Researcher: The target is a DUF3223 domain-containing protein from Pseudomonadota: MARGKPVVLDSISFDNQSQAHAFFQEILQRYVPGEIVSPEDSIHLTGLFKRHPSYPEKVGPGVNYFEVKPAEFGSQCFCAVLMDGSKEGFSYKKCVTQRLD

The starting binder is a nanobody: EVQLVESGGGLVQPGGSLRLSCAASGRTDRIFYMGWFRQAPGQEREFVALIYLFIDSTDYSDSAKGRFTISRDNAKNTVYLQMNSLKPEDTGVYFCAALRVRGKAERYWGQGTQVTVSS

Here is the predicted structure of the unmutated complex.
Amino acid sequence: MARGKPVVLDSISFDNQSQAHAFFQEILQRYVPGEIVSPEDSIHLTGLFKRHPSYPEKVGPGVNYFEVKPAEFGSQCFCAVLMDGSKEGFSYKKCVTQRLD
Amino acid sequence: EVQLVESGGGLVQPGGSLRLSCAASGRTDRIFYMGWFRQAPGQEREFVALIYLFIDSTDYSDSAKGRFTISRDNAKNTVYLQMNSLKPEDTGVYFCAALRVRGKAERYWGQGTQVTVSS
């Protein structure tokens, strides 16, 4: 039974989804809501966001930058700020587990 | 402050090609991307292409994909836009942009270079 697939992004590859989850969790924890993600960390998010379920529909203008916003239960999540000014909050967990067959 | 200087615009017939250049100077540390936008008369600026400076990953608008190529000269903080198979709808002022992130996101613009595609 396959337990996980490698996660291959433009900037980095992981042997499995658990490694990718841990990596992006660590990035997220570097920030508090309202902060903008550094260029170095954002490079990994550009590749991850391409796995987002809404990517084909919402990415046409491209990603301007990433930020962190409040989420449910006192948590936080990444948010893509697009070139047209629109914002897309997203779960890195969903992006990691999204199948790209 | 980041200063951006474009060059390479001009008049070309449909099907023709142009190569735009943009040189960045000043505070060029922490730039996330450099790229190109364009603006036709009466329209808002629209995204064309970008290149992320920490890795040579690129993105294109649907209208640019397959016809335009963004690249950079690693030694000179310069990006290029090779535009092939130009169409009249590509006409507009092409602006270089850079996004610098240090606690806040600041997008810098060049002065623009005119591209005109007419038969």

Where do they meet?

Modeller: Mainly at the target's helical Pro39, Ile43 and Thr46, its strand residues Asn64 and Tyr65, and its loop residue Met83. The binder's Phe32 in CDR1 and much of CDR2 cover the helical part, its Tyr33 and CDR3 meet the strand, and its framework Phe37 and Phe47 rest against that methionine. Numbering is sequential along each chain, with no antibody scheme. All structures and binding effects here are computed predictions, not measurements.

Researcher: So if I change the binder's Phe54 to Tyr and Val101 to Leu, does binding go down?

Modeller: No, predicted binding holds steady. Tyr54 keeps the target's Pro39 and Ile43 but loses Glu40, while the longer Leu101 adds target Tyr65 to its Pro39 contact. The starting sequence remains the working design.

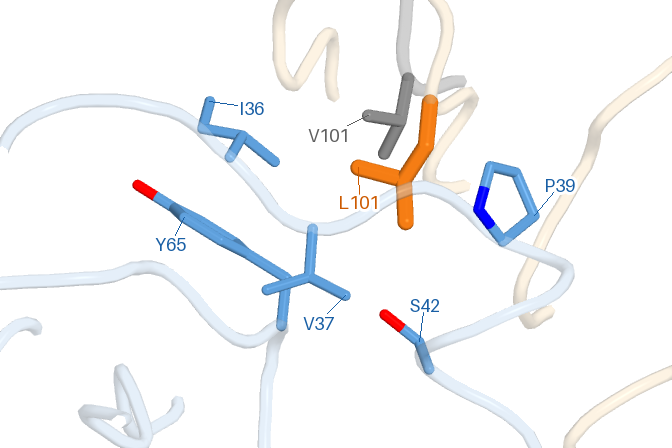
Val101 to Leu near target Pro39 and Tyr65, with the old side chain gray, the new one orange and target residues blue. Dashes in these pictures mark polar contacts in a single prediction; the text goes by what most predictions agree on, which may be fewer bonds.

Researcher: How would Tyr33 to Glu with Leu99 to Met change engagement with the target?

Modeller: It weakens predicted engagement, so neither is kept. Tyr33 hydrogen-bonds to target Asn64 and touches Met83, while Leu99 lies against target Asn64 and Tyr65. The variant has no reliable pose, but a charged glutamate plausibly suits that methionine less than a ring does.

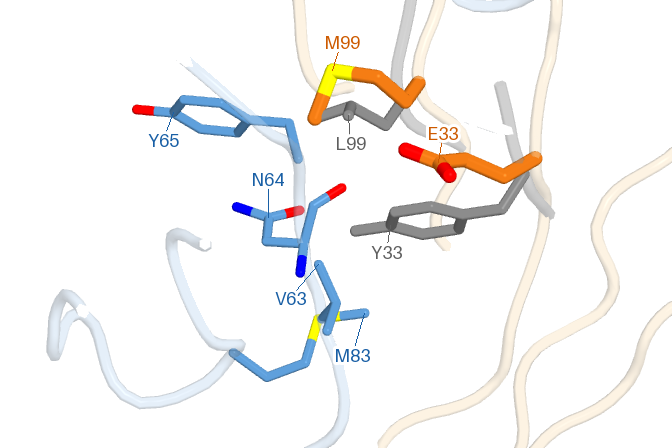
Tyr33 to Glu and Leu99 to Met, overlaid on the earlier pose by target Asn64, Tyr65 and Met83.

Researcher: Claim: the variant with Tyr52 to Leu and Val101 to Leu binds better than the working design. Agree or disagree?

Modeller: Agree, it is predicted to bind far better, and both replacements carry forward. Leu52 touches target Thr46 as tyrosine did, and Leu101 again adds target Tyr65, though binder Phe47 loses target Pro61. A smaller aliphatic side chain may fit better against the threonine, but neither replacement appears alone.

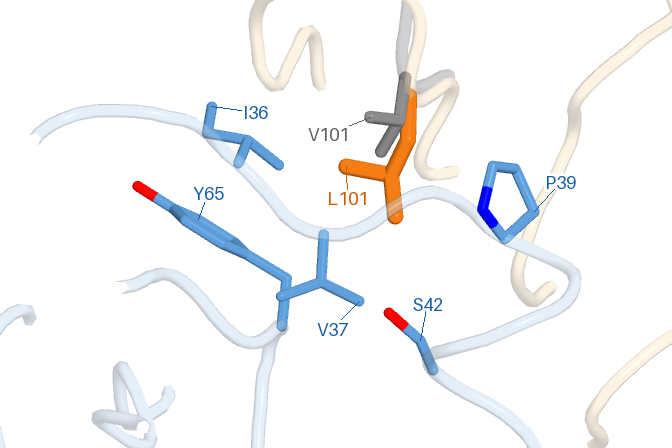
Val101 to Leu beside target Pro39 and Tyr65.

Researcher: Would it bind better or worse after Tyr33 to Phe and Lys104 to Arg?

Modeller: Far worse in the prediction, with no dependable pose, so both are dropped. Lys104 only grazes target Ile36, whereas Tyr33 hydrogen-bonds to target Asn64. Phenylalanine lacks the hydroxyl, which suggests that bond matters, though the arginine could contribute.

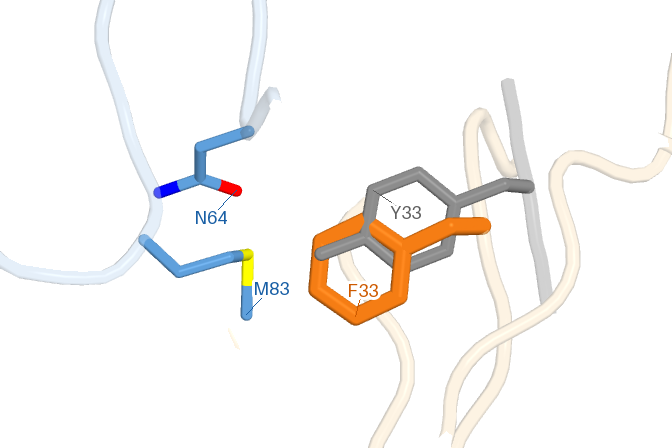
Tyr33 to Phe beside target Asn64 and Met83.

Researcher: Does Leu101 to Ile with Ala105 to Ser reduce affinity?

Modeller: Yes, predicted affinity falls sharply, and the working design stands. Both original residues touch target Tyr65, and Leu101 also meets target Pro39. The variant cannot be placed confidently; branching nearer the backbone or adding a polar hydroxyl may disturb this nonpolar packing.

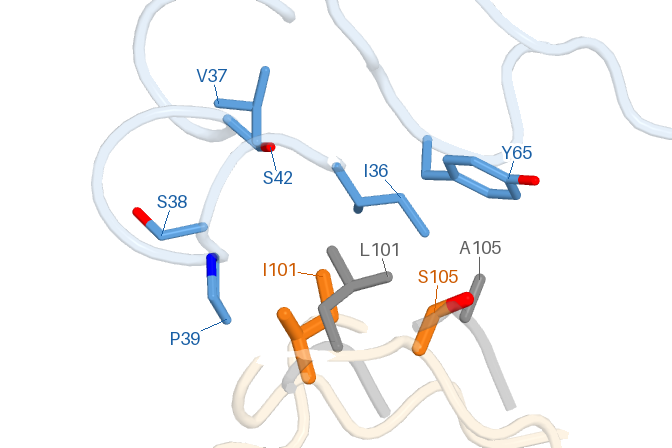
Leu101 to Ile and Ala105 to Ser, overlaid on the earlier pose by target Pro39 and Tyr65.

Researcher: If I introduce Phe54 to Tyr and Ile55 to Val, does binding drop?

Modeller: No, it is predicted to stay level, and neither is adopted. Position 54 loses the target's Pro39 and Glu40, and the shorter Val55 loses target Ser11. Both still reach target Ile43, which may be the contact that matters more.

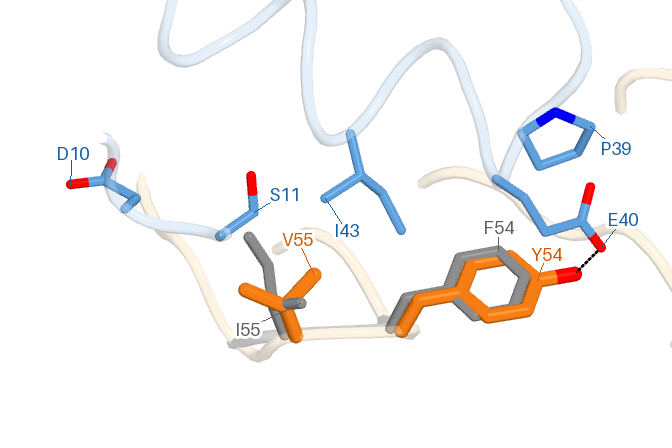
Phe54 to Tyr and Ile55 to Val near target Ser11, Pro39, Glu40 and Ile43.

Researcher: What would Tyr33 to Phe with Leu52 to Met do to engagement?

Modeller: It greatly weakens modelled engagement, so both are discarded. Position 33 again lacks a hydroxyl for target Asn64, and a more flexible chain replaces the leucine against target Thr46. No trustworthy pose emerges, but a second large loss involving Phe33 casts suspicion on it.

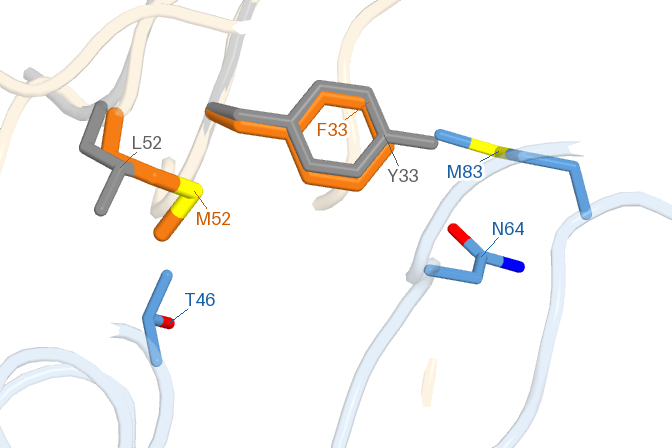
Tyr33 to Phe and Leu52 to Met, overlaid on the earlier pose by target Thr46, Asn64 and Met83.

Researcher: Claim: Phe54 to Tyr alone beats the working design. Agree or disagree?

Modeller: Agree, predicted binding improves, and Tyr54 is kept. Either ring touches the target's Pro39, Glu40 and Ile43, so the contacts don't explain the gain. The earlier pairs containing this replacement were neutral, suggesting that accompanying changes can mask its benefit.

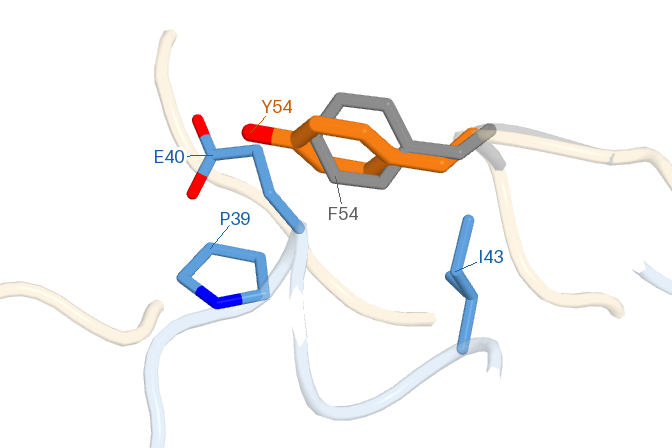
Phe54 to Tyr beside target Pro39, Glu40 and Ile43.

Researcher: Is binding better or worse after Arg30 to Ser and Leu101 to Lys?

Modeller: Much worse, as computed, so neither stays. In the working design, Arg30 touches target Pro39 and now forms a salt bridge with Glu40. Serine cannot make that bridge, and lysine brings a charge to where Leu101 meets target Pro39 and Tyr65. Either could hurt, and the variant's pose is uncertain.

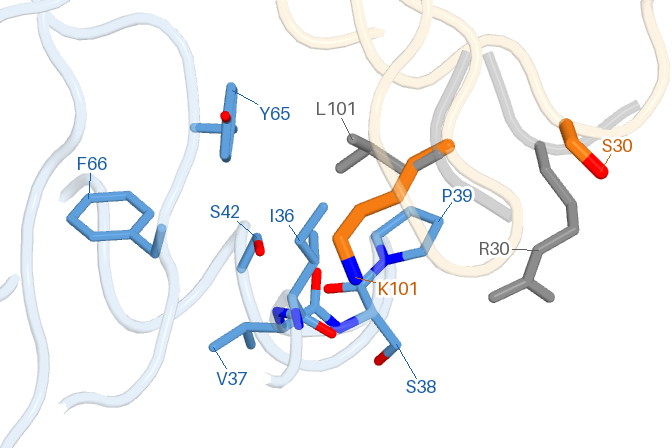
Arg30 to Ser and Leu101 to Lys, overlaid on the earlier pose by target Pro39 and Tyr65.

Researcher: Does Tyr33 to Trp with Leu52 to Gln lower affinity?

Modeller: Yes, predicted affinity decreases, and both are set aside. Trp33 hydrogen-bonds to target Asn64 and now also to its backbone, while Gln52 adds a hydrogen bond to target Thr46. Elsewhere, binder Leu50 and Asp59 gain target Met83 and Gly62 respectively, and binder Ser57 switches its hydrogen bond from target Asp10 to Lys50. However, binder Phe32 loses target Ile43, and binder Phe37 loses target Met83. The extra hydrogen bonds may not repay the disturbed packing.

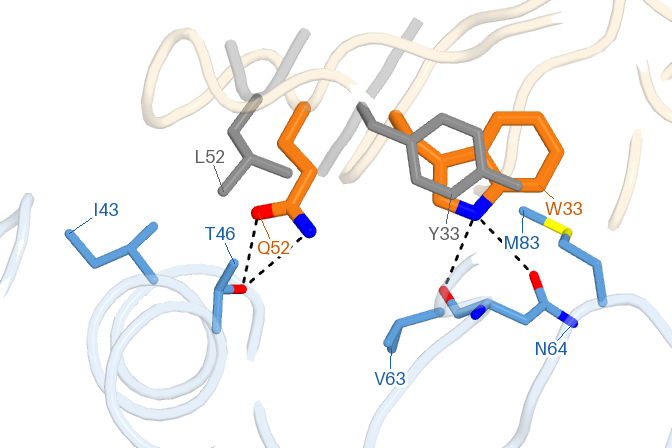
Tyr33 to Trp and Leu52 to Gln near target Thr46, Asn64 and Met83.

Researcher: So if I introduce Tyr54 to Ile and Leu99 to Tyr, does binding go down?

Modeller: Yes, it drops steeply in the prediction, leaving the working design unchanged. Position 54 gives up its ring against the target helix, while position 99 gains a bulky one by target Asn64 and Tyr65. Without a reliable pose, poor fit is only an inference.

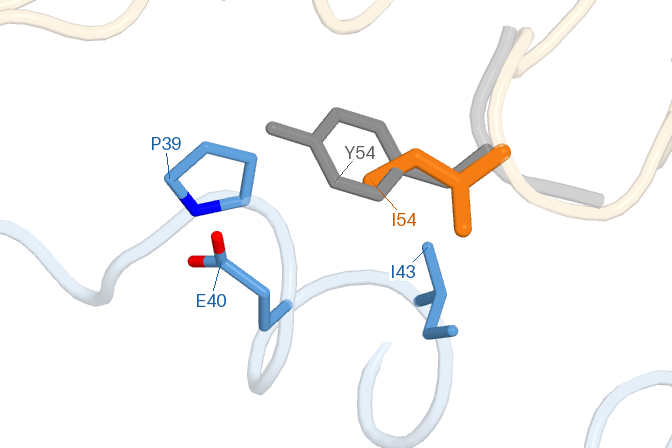
Tyr54 to Ile, overlaid on the earlier pose by target Pro39, Glu40 and Ile43.

Researcher: How would Ile31 to Thr with Ser57 to Val change engagement?

Modeller: It strengthens predicted engagement, and both join the working design. Val57 rests against target Asp10, where serine made a hydrogen bond, and position 31 has no stable target contact before or after. An exposed hydrogen bond competes with water and may be cheap to lose, but the contacts don't show which replacement helps.

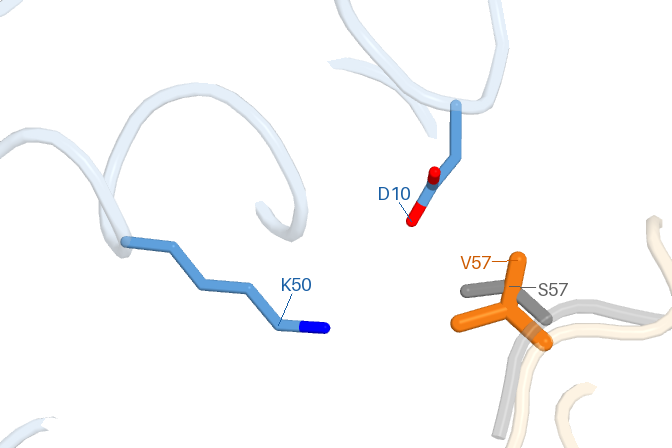
Ser57 to Val near target Asp10 and Lys50.

Researcher: Claim: the Arg102 to Gly variant is a better binder. Agree or disagree?

Modeller: Disagree; it is predicted to be about equal, so Arg102 stays. Neither residue holds a lasting target contact, which may explain the tolerance. Binder Phe47 loses a contact with target Gly62 at no apparent cost.

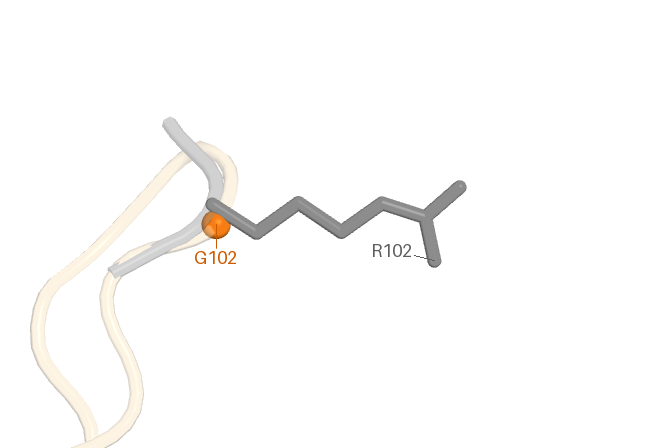
Arg102 to Gly, with no target residue close enough to draw.

Researcher: Would it bind better or worse after Leu99 to Phe and Arg107 to Ser?

Modeller: Far worse, by prediction, so neither is retained. Arg107 only brushes the target's Asn64 and Met83, while Leu99 sits against its Asn64 and Tyr65. A rigid ring may not fit the leucine's space, though there is no dependable pose to confirm that.

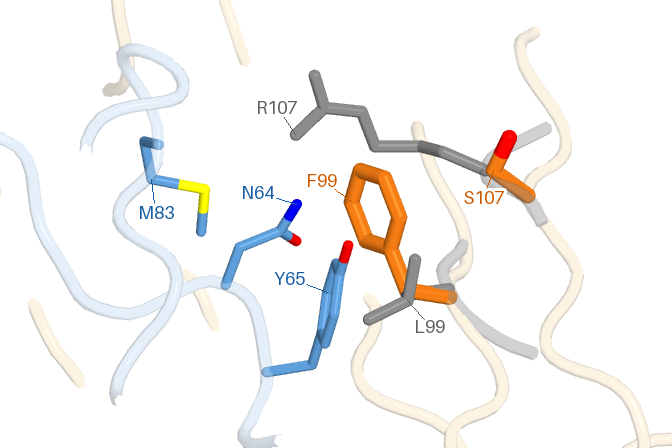
Leu99 to Phe and Arg107 to Ser, overlaid on the earlier pose by target Asn64, Tyr65 and Met83.

Researcher: Does Arg30 to Gly with Thr58 to Ala reduce affinity?

Modeller: No, computed affinity is steady, and the working design stands. Gly30 loses the salt bridge to target Glu40 and scarcely reaches Pro39, but binder Arg102 takes up both contacts, possibly compensating. Position 58 has no regular contact either way. Arg30 thus looks replaceable, which points toward Lys101 in the earlier loss with Ser30.

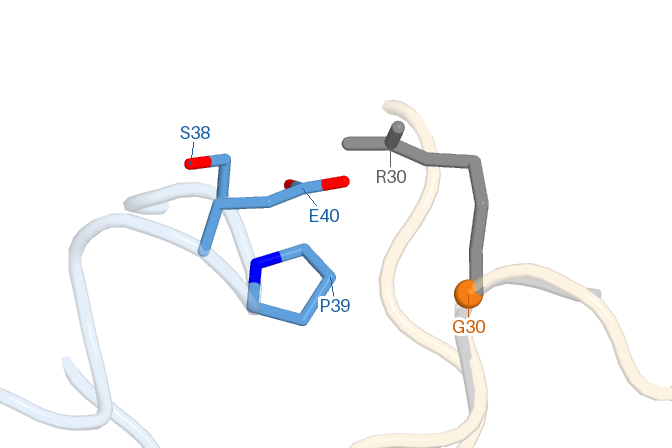
Arg30 to Gly near target Ser38, Pro39 and Glu40.

Researcher: If I introduce just Leu99 to Val, does binding fall?

Modeller: Yes, predicted binding falls a long way, so Leu99 stays. Valine loses target Tyr65 and hardly reaches Asn64. Binder Arg107 gains a hydrogen bond to that asparagine, while binder Phe47 loses target Gly62. This variant isolates position 99 and suggests that hydrophobicity is not enough without leucine's reach and shape.

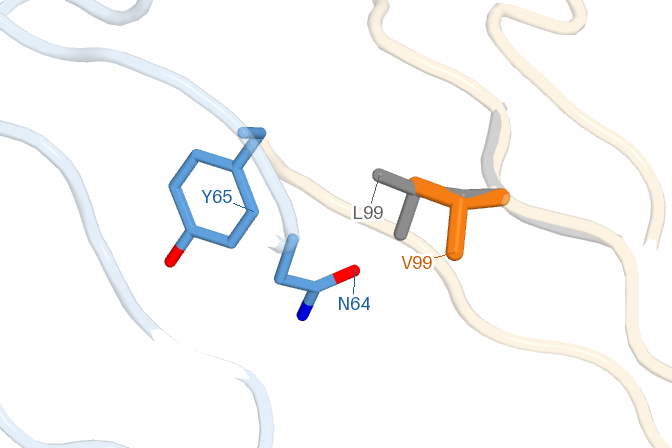
Leu99 to Val beside target Asn64 and Tyr65.

Researcher: How would Asp59 to Met with Leu99 to Ser affect engagement?

Modeller: It is expected to weaken greatly, and both are rejected. Asp59 initially formed a salt bridge with target Lys50 but has no consistent contact in the working design. Although the pose is unresolved, the likelier cause is small, polar serine replacing leucine against target Asn64 and Tyr65.

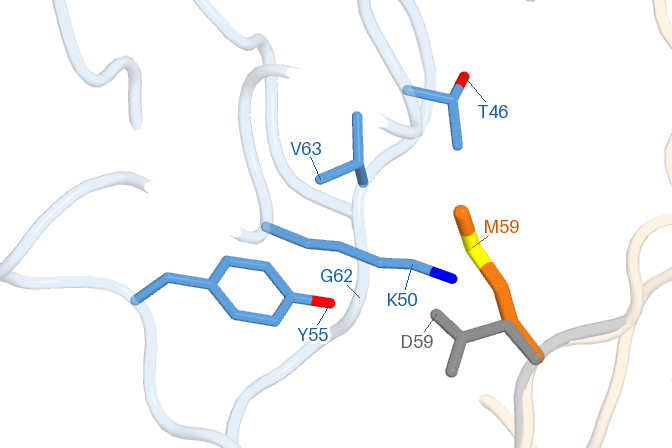
Asp59 to Met, overlaid on the earlier pose by target Thr46, Lys50 and Gly62.

Researcher: Claim: Phe32 to Val with Tyr33 to Thr improves on the working design. Agree or disagree?

Modeller: Disagree; modelled binding is far worse, so both rings stay. Phe32 covers the target's Pro39, Ser42 and Ile43, and Tyr33 its Asn64 and Met83. The variant has no clear placement, but two short side chains probably cannot span those surfaces.

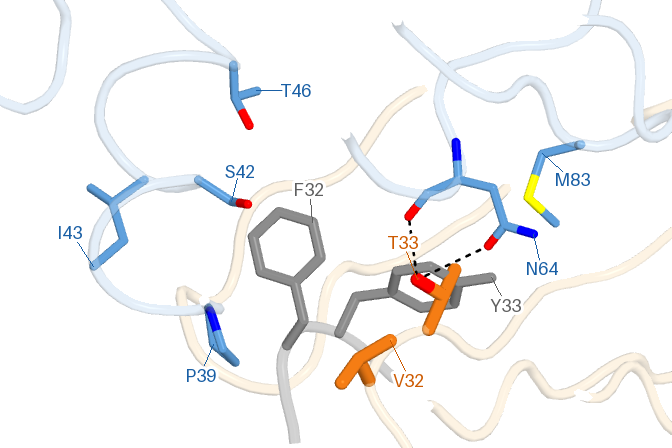
Phe32 to Val and Tyr33 to Thr, overlaid on the earlier pose by target Pro39, Ile43, Asn64 and Met83.

Researcher: Would binding be better or worse after Phe32 to Tyr and Leu52 to Arg?

Modeller: Much worse in the prediction, and neither carries forward. Tyrosine adds a hydroxyl to the ring lying on the target helix, and arginine brings length and charge to where leucine meets target Thr46. Either may be hard to bury, though the pose is too uncertain to tell.

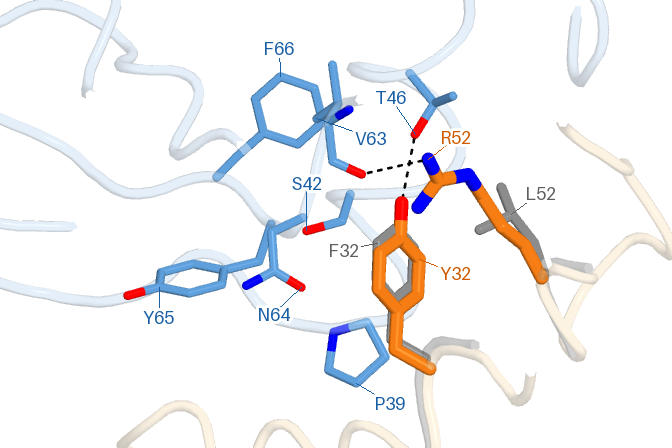
Phe32 to Tyr and Leu52 to Arg, overlaid on the earlier pose by target Pro39, Ser42 and Thr46.

Researcher: Which design comes out best overall?

Modeller: The one carrying Ile31 to Thr, Tyr52 to Leu, Phe54 to Tyr, Ser57 to Val and Val101 to Leu. It has a confidently modelled interface and is predicted to bind far better than the start: EVQLVESGGGLVQPGGSLRLSCAASGRTDRTFYMGWFRQAPGQEREFVALILLYIDVTDYSDSAKGRFTISRDNAKNTVYLQMNSLKPEDTGVYFCAALRLRGKAERYWGQGTQVTVSS

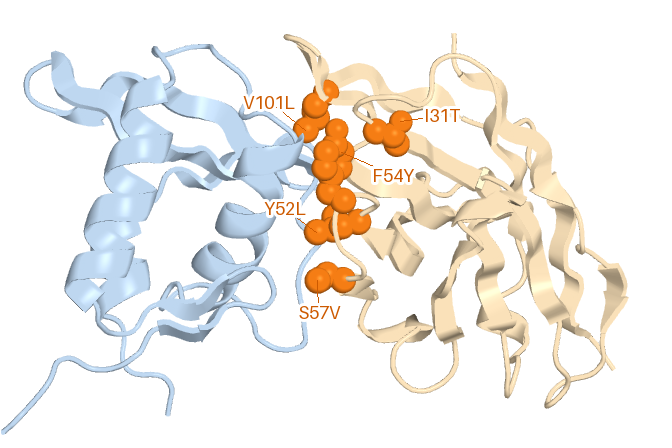
The final complex, with the target pale blue, the binder pale orange and side chains that differ from the start as orange spheres.

Researcher: What does this target want from a binder?

Modeller: The predictions favor closely fitted, mostly nonpolar packing. At the target's strand, they favor binder Tyr33, with a hydroxyl for target Asn64 and a ring for Met83, and binder Leu99, Leu101 and Ala105 around target Tyr65. At the helical patch, they favor binder Phe32 and Tyr54 over target Pro39 and Ile43, and a compact, uncharged Leu52 against target Thr46. Of these, only Leu99 and Tyr54 are supported by single replacements; the rest are inferred from pairs.

They disfavor shortening Leu99, and every pair that replaces the binder's Phe32, Tyr33 or Leu99 fares worse, as do those putting glutamine or arginine at 52, or lysine or isoleucine at 101. Binder positions 30, 58 and 102 appear more forgiving. Overall, the predictions favor preserving side-chain fit over adding hydrogen bonds at its expense.